The target was a blue (type 1) copper domain-containing protein from Actinomycetota.

Target sequence: MQRSTKVTLAAVLFSSVLAACGGSSASESVVIPDTVGLEVHAVSGLKFDASSYTATAGDIEVAYVNEDSIRHTLVVVEGDTKVGSFELKVNKSGDVDLGTINLPAGNYVLLCTVPGHQNMKADLTVK

Starting antibody Fv, numbered sequentially along each chain: VH: QVQLVQSGAEVKKPGASVKVSCKASGYTFTLYLMHWVRQAPGQGLEWMGYIDPDSGNTKYNEKFKGKATMTSDTSASTAYMELSSLRSDDTAVYYCARSFKSKPTFTYWGQGTTVTVSS VL: DIVMTQSPSTLSASVGDRVTITCKASQSIRSRLAWYQQKPGKAPKLLISDASIRRSGVPSRFSGSGSGTEFTLTISSLQPDDFATYFCQQYESLVLTFGQGTKLEIK

The predicted pose of the binder on its target:
């Protein structure tokens, strides 16, 4: 079973303090668990922060961090087949999304599925 | 439950060598970098370098080239750092710390190994 | 090497105070900055990465901000457990460097 947890808006809470009377739903602090086994960043130029990644086989907690200004997704592909329903989504700069994927040892590809981002991919080696 | 357990404290005379070990457990050793960080008494943290256990490749802070040698034994899930030609100003606590290969921040640290160099 | 300069070197404050520690980089490090807490006799503990992303188990009174060359760590309401030395670390360069540290003393 594949799960993702959204942690929205990694923004400093400066504006939420100033706008309290407006009923603002300003973002809270972003938290990345120490148990994360795979951390991927979307960066400018429609790419990830590395061309290859590694993770330990089994249940892998994944953090997806947006350093870019536009939305990105993250899915895992084995061969030509997307692995389960796993998908992480980040919308704006500083967003973090979390999820867990079970992967046996093997070779996978990380992809962004946003239309126009077809070359945004990286290798994932799971051992 | 990632864990890094370092070898015990060492007392050495000037001119000697010391080899500090860092045994890793709870993760696949070859998938992460192992760094070494030094802290002299009353001083700050100083990055010494890393080893990639999968390839054996190392990167050293220039200050420690020729002083430190970093190696690993993948069958024992253990990283090593050897300091040669010890001097009194090599007296420090030496930490191992693990990072992702793409992001060198240190979530997991060993407990530190105190090396004392005195005549 | 990218030089990281922290200020102040020592800071005395009371429980409940808002405390700010600054870190300046000699060149832009974008947001590639981490903050660590170290208590005597212990290894450092990662508090914040990416300048502003708090790690799990770190109390919400800790926050980080900044980009480029200037960064701050803020403790919004100081607690007795916060007595420690704090270090910033840049990871923009392949040669990693730390600030010299800020010792936070609680009155």
């Amino acid at each position: 079973m594949q799960r993702s947890t959204k942690v929205t808006l990694a923004a400093v809470l400066f504006s939420s303090v100033l706008a309290a009377c407006g009923g603002s739903s300003a973002s809270e602090s972003v938290v990345i668990p120490d148990t994360v086994g795979l951390e991927v960043h979307a960066v400018s130029g429609l790419k990830f922060d590395a061309s290859s990644y590694t993770a330990t086989a089994g249940d892998i907690e994944v953090a997806y961090v947006n350093e870019d200004s536009i939305r990105h997704t993250l899915v895992v592909v084995e061969g030509d087949t997307k692995v389960g329903s796993f998908e992480l989504k980040v919308n704006k700069s500083g967003d973090v999304d979390l999820g867990t994927i079970n992967l046996p040892a093997g070779n996978y590809v990380l992809l962004c599925t946003v239309p126009g981002h077809q070359n945004m991919k990286a290798d994932l080696t799971v051992k | 439950q990632v864990q890094l357990v370092q070898s015990g404290a060492e007392v050495k005379k000037p001119g000697a060598s010391v080899k500090v070990s860092c045994k890793a457990s709870g993760y696949t050793f070859t998938l992460y970098l192992m760094h070494w960080v030094r802290q002299a008494p009353g001083q700050g943290l100083e990055w010494m370098g890393y080893i990639d256990p999968d390839s054996g490749n190392t990167k050293y802070n220039e200050k420690f080239k020729g002083k430190a040698t970093m190696t690993s034994d993948t069958s024992a899930s253990t990283a090593y750092m050897e300091l040669s030609s010890l001097r009194s100003d090599d007296t420090a606590v030496y930490y191992c710390a693990r990072s992702f290969k793409s992001k060198p921040t240190f979530t997991y640290w060993g407990q530190g190994t105190t090396v004392t160099v005195s005549s | 090497d990218i030089v990281m300069t922290q200020s102040p070197s020592t800071l005395s404050a009371s429980v409940g105070d808002r405390v700010t520690i600054t870190c300046k980089a000699s060149q832009s490090i974008r947001s590639r900055l981490a903050w660590y807490q170290q208590k005597p006799g212990k290894a450092p503990k990662l508090l914040i990465s990416d300048a502003s992303i708090r790690r799990s188990g770190v109390p919400s009174r800790f926050s980080g901000s900044g980009s480029g060359t200037e960064f701050t760590l803020t403790i919004s309401s100081l607690q007795p457990d916060d007595f420690a030395t704090y270090f910033c670390q840049q990871y923009e360069s392949l040669v990693l460097t730390f600030g010299q540290g800020t010792k936070l003393e609680i009155k």

All structures and binding effects were computed, not measured.

Trial 1 introduced VL R54H, which left predicted binding about the same. In CDR-L2, the arginine had hydrogen-bonded to target S29 and paired its backbone with those of target V30 and I32. Histidine kept only the backbone bond to I32 but packed against target V31, apparently an even trade. The starting design remained the current lead.

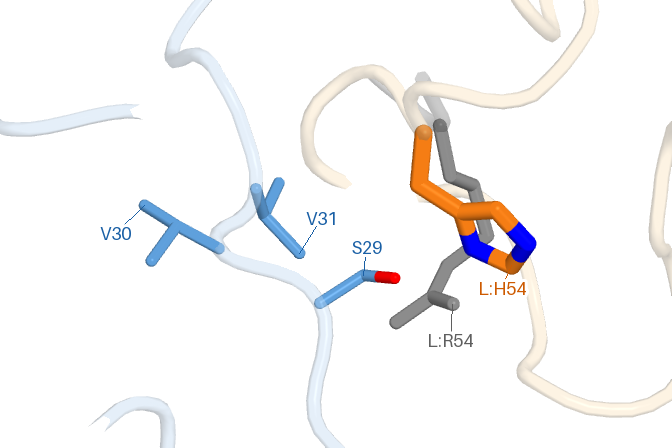
VL R54H beside target S29, V30 and V31, with the old side chain in gray, the new one in orange and target residues in blue. Here and below, any dashes link polar atoms that lie close in one sampled model; some don't hold up in repeat predictions, and the text doesn't count them.

Trial 2, VH L31D, gave a large predicted loss. The CDR-H1 leucine had rested on target strand residues T54, A55, T56 and K127, with a backbone hydrogen bond to T54. With aspartate, the antibody could not be placed reliably on the target. A short, charged side chain was probably a poor substitute for leucine's nonpolar packing, even with a lysine nearby.

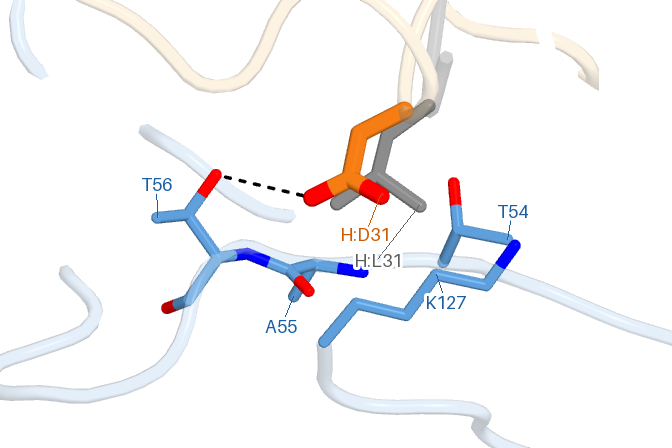
VH L31D with target T54, A55, T56 and K127.

In trial 3, VH L31Q ranked far lower than the current lead. No dependable binding geometry emerged to compare with leucine's contacts along target T54 to T56. Because glutamine is neutral, the result suggested that the trouble at this position went beyond charge to the loss of a compact hydrophobic group. Leucine was kept.

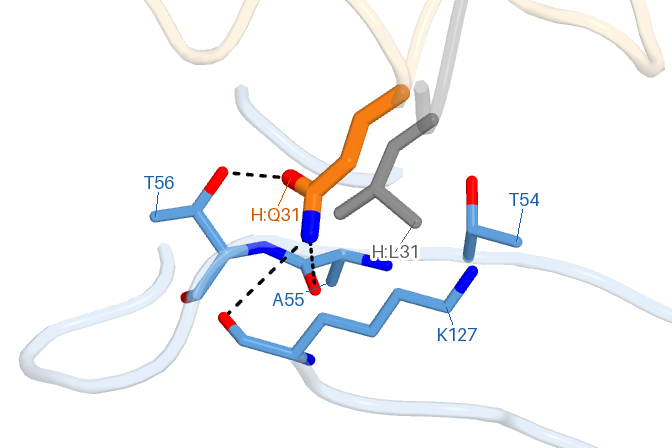
VH L31Q near target T54, A55, T56 and K127.

Trial 4 tested VH T28N, and the predicted effect was positive. The CDR-H1 threonine had hydrogen-bonded to target T56, whereas asparagine only grazed T56 and target K127. Elsewhere, VH K103 in CDR-H3 gained packing against target H41. The local contacts did not explain the gain, though a small shift in how the antibody sat may have contributed. This variant became the current lead.

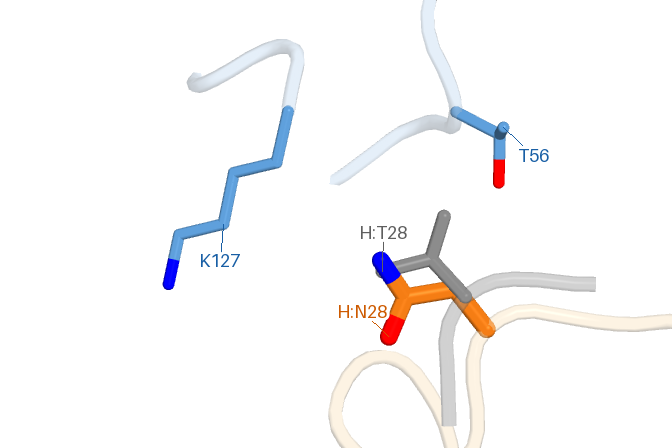
VH T28N next to target T56 and K127.

Trial 5, VL R32K, was predicted to diminish binding. Both residues formed a salt bridge from CDR-L1 to target E67, but the lysine variant lost the contact between VH K103 and target H41. Positive charge alone seemed insufficient, and arginine's broad guanidinium group may have held this part of the interface in a better arrangement. Arginine stayed.

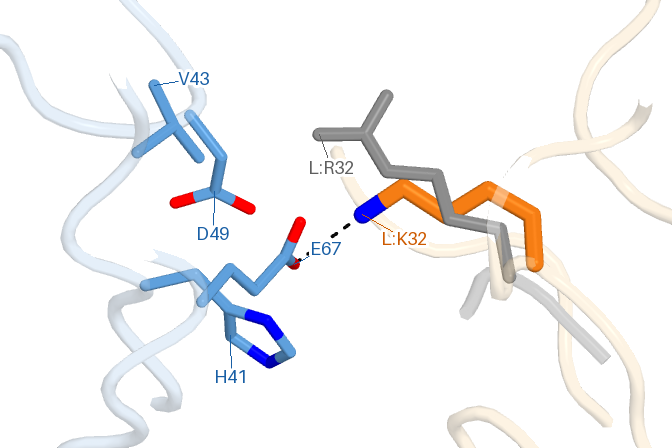
VL R32K with target H41, V43, D49 and E67.

With VH F100N in trial 6, the antibody was expected to be a much weaker binder. The CDR-H3 phenylalanine had lain across target V36, G37, L38 and E39, where a loop runs into a strand. The asparagine variant had no well-defined placement. A small polar amide presumably could not replace the ring's wide nonpolar face, and the mutation was dropped.

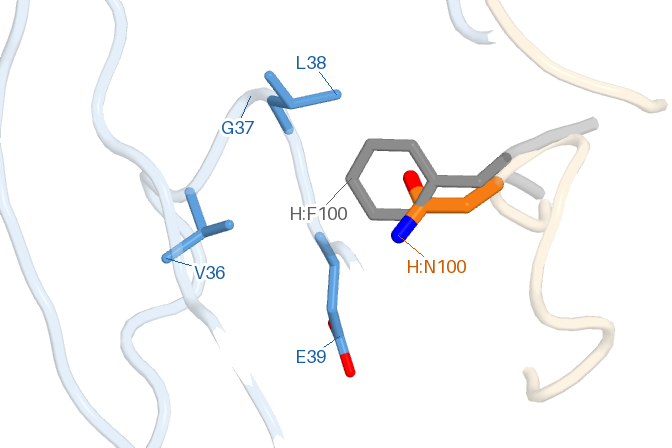
VH F100N alongside target V36, G37, L38 and E39.

Trial 7 introduced VH L31W, with a strongly negative predicted effect. In the current lead, leucine contacted target T54, A55 and T56 and made a backbone hydrogen bond to T54. The tryptophan complex was too uncertain for contacts to be assigned. Together with the aspartate and glutamine results, this suggested that the site needed moderate size as well as nonpolar character. Leucine was retained.

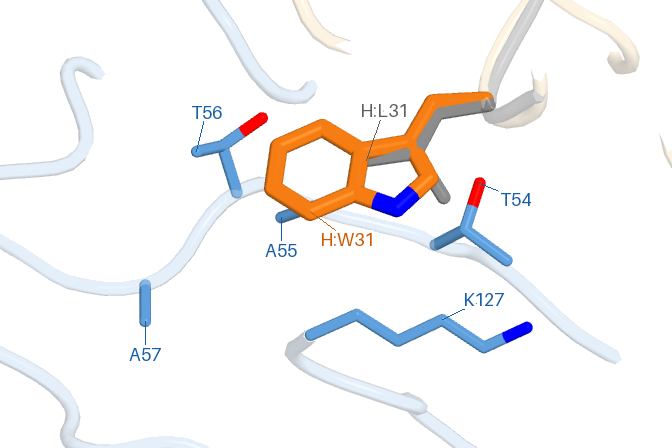
VH L31W laid onto the earlier design's pose, with target T54, A55, T56, A57 and K127.

Trial 8, VH S102T, produced a predicted gain. Serine in CDR-H3 had made only glancing contact with target E39, D49, A50 and Y53, while threonine packed against A50 and Y53. Its extra methyl group probably filled a small gap beside these largely nonpolar side chains without giving up the hydroxyl. The mutation joined VH T28N in the current lead.

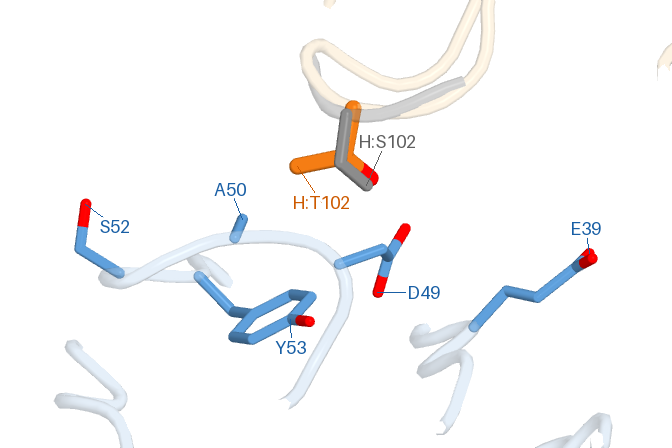
VH S102T among target E39, D49, A50, S52 and Y53.

In trial 9, VL I53Y was predicted to diminish binding sharply. The CDR-L2 isoleucine had nestled against target I32 and V96, a good match of aliphatic side chains. Tyrosine left the antibody's position unresolved. Its longer ring and polar hydroxyl may have been hard to accommodate on that hydrophobic patch, and it was not carried forward.

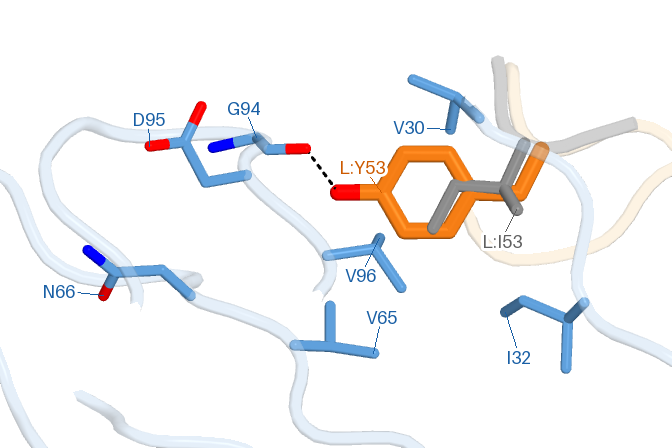
VL I53Y with nearby target residues including V30, I32, V65 and V96.

Trial 10 tested VH T107I, which ranked about level with the current lead. Either side chain at this CDR-H3 position leaned on target D34. The contact therefore seemed to have little need for threonine's hydroxyl, and little use for added hydrophobic bulk. Threonine stayed in place.

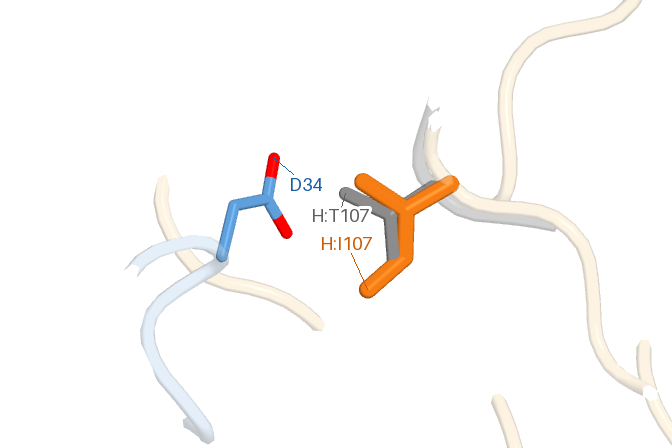
VH T107I beside target D34.

Trial 11 applied VH L31D again, now alongside VH T28N+S102T, and the variant ranked lower. Aspartate exchanged leucine's packing on target T54, A55 and T56 for a salt bridge with target K127, while VH D54 lost its own bridge to that lysine. VH N28 gained a hydrogen bond to T56, and VH Y108 gained packing on target D34. In effect the salt bridge had only changed partners, and the added contacts apparently did not make up for leucine. The penalty was milder than in trial 2, suggesting that its size depended on the rest of the design. The current lead was unchanged.

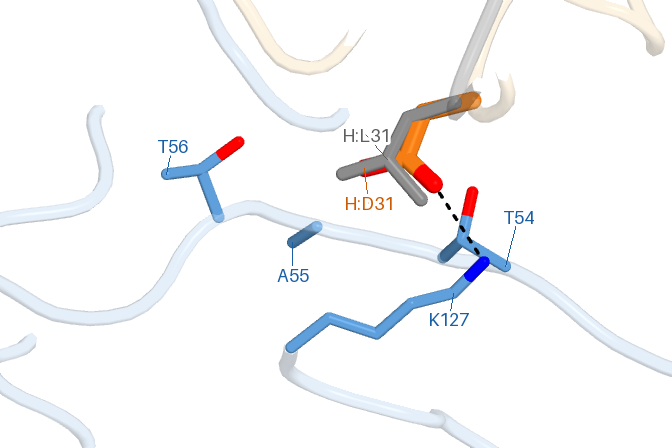
VH L31D facing target T54, A55, T56 and K127.

Trial 12, VL S56G, was predicted to boost binding. Glycine preserved the backbone-to-backbone hydrogen bond with target I32 and gave up serine's contact with target P33. Next to it in CDR-L2, VL R55 gained a salt bridge with target E39. Glycine's small size and backbone freedom may have let the loop settle so that the arginine could reach the glutamate. The mutation was added to the current lead.

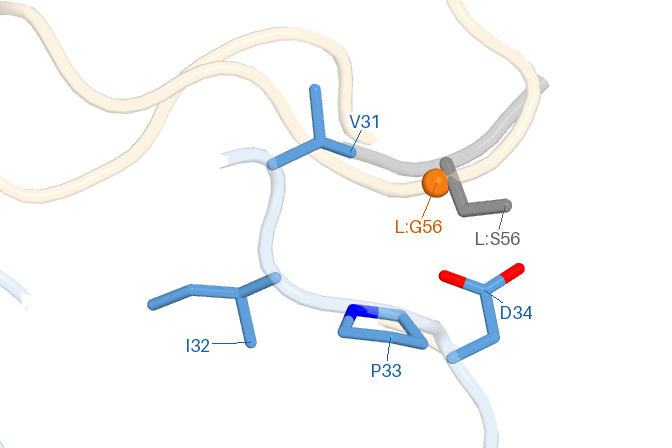
VL S56G along target V31, I32, P33 and D34.

In trial 13, VH D54E had an essentially neutral predicted effect. In the current lead, this CDR-H2 aspartate only brushed target K127, and the longer glutamate reached it to form a salt bridge. The costs of shedding water and ordering two flexible side chains may have cancelled the attraction. Aspartate was kept.

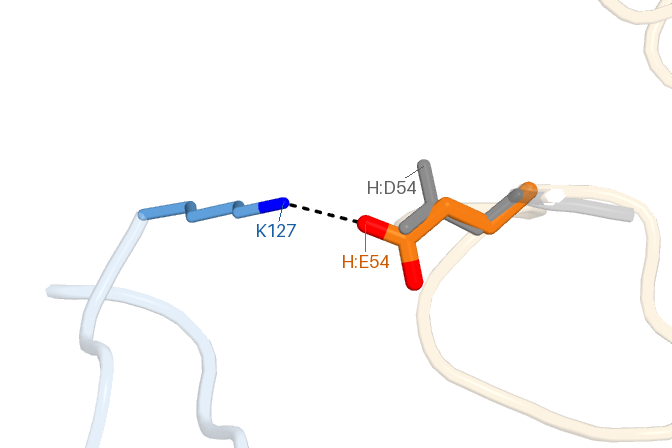
VH D54E near target K127.

Trial 14 introduced VL G56K and gave a large predicted loss. Lysine retained glycine's backbone bond to target I32 and added packing on target V31 and P33, but the salt bridge between VL R55 and target E39 disappeared. A long side chain probably disturbed the loop arrangement that glycine allowed, outweighing the extra contact. The mutation was set aside.

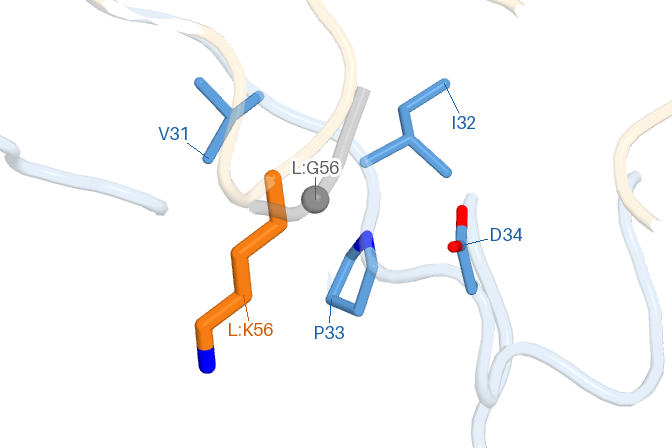
VL G56K with target V31, I32, P33 and D34.

With VL G56R in trial 15, the antibody was expected to be a far weaker binder. Arginine likewise kept the backbone bond to target I32 and lay against target V31 and P33. The bridge from VL R55 to target E39 was again lost, as was VH F100's packing on target L38. Serine, lysine and arginine all lacked that bridge, which pointed to a benefit from having no side chain here, although added positive charge might also have hurt. Glycine remained.

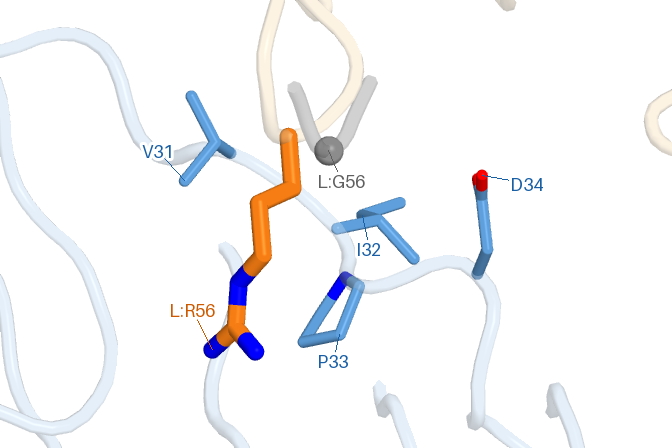
VL G56R beside target V31, I32, P33 and D34.

The best design overall was the one from trial 12, carrying VH T28N+S102T and VL S56G. It ranked far higher than the starting antibody, and its interface was predicted with confidence.

Final sequence: VH: QVQLVQSGAEVKKPGASVKVSCKASGYNFTLYLMHWVRQAPGQGLEWMGYIDPDSGNTKYNEKFKGKATMTSDTSASTAYMELSSLRSDDTAVYYCARSFKTKPTFTYWGQGTTVTVSS VL: DIVMTQSPSTLSASVGDRVTITCKASQSIRSRLAWYQQKPGKAPKLLISDASIRRGGVPSRFSGSGSGTEFTLTISSLQPDDFATYFCQQYESLVLTFGQGTKLEIK

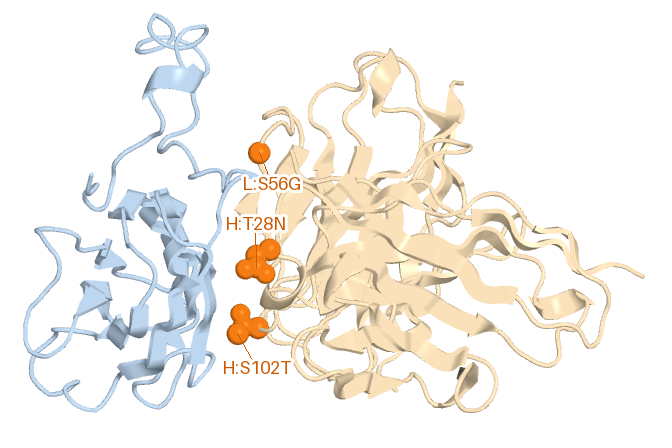
The whole final complex, with the target in pale blue, the binder in pale orange and the side chains that differ from the start as orange spheres.

Against this target, the predictions favored closely fitted nonpolar contacts: leucine at VH 31 on target T54 to T56, phenylalanine at VH 100 across target V36 to E39, threonine at VH 102 against target A50 and Y53, and isoleucine at VL 53 on target I32, V65 and V96. They also favored glycine at VL 56, whose backbone joined that of VL R54 in hydrogen bonding to target I32. Asparagine was preferred to threonine at VH 28, for reasons the contacts left unclear.

In the favored design, basic side chains met the target's glutamates, with VH K103 and VL R55 at target E39 and VL R32 at target E67, where arginine ranked above lysine. VH T107 and Y108 contacted target D34. VL 54, VH 54 and VH 107 each tolerated the one alternative tried, without a predicted gain.

The predictions argued against polar or very bulky residues at VH 31, a small polar residue at VH 100, tyrosine at VL 53 and long basic side chains at VL 56. An added contact or salt bridge did not by itself improve predicted binding, especially when an existing one was lost in return.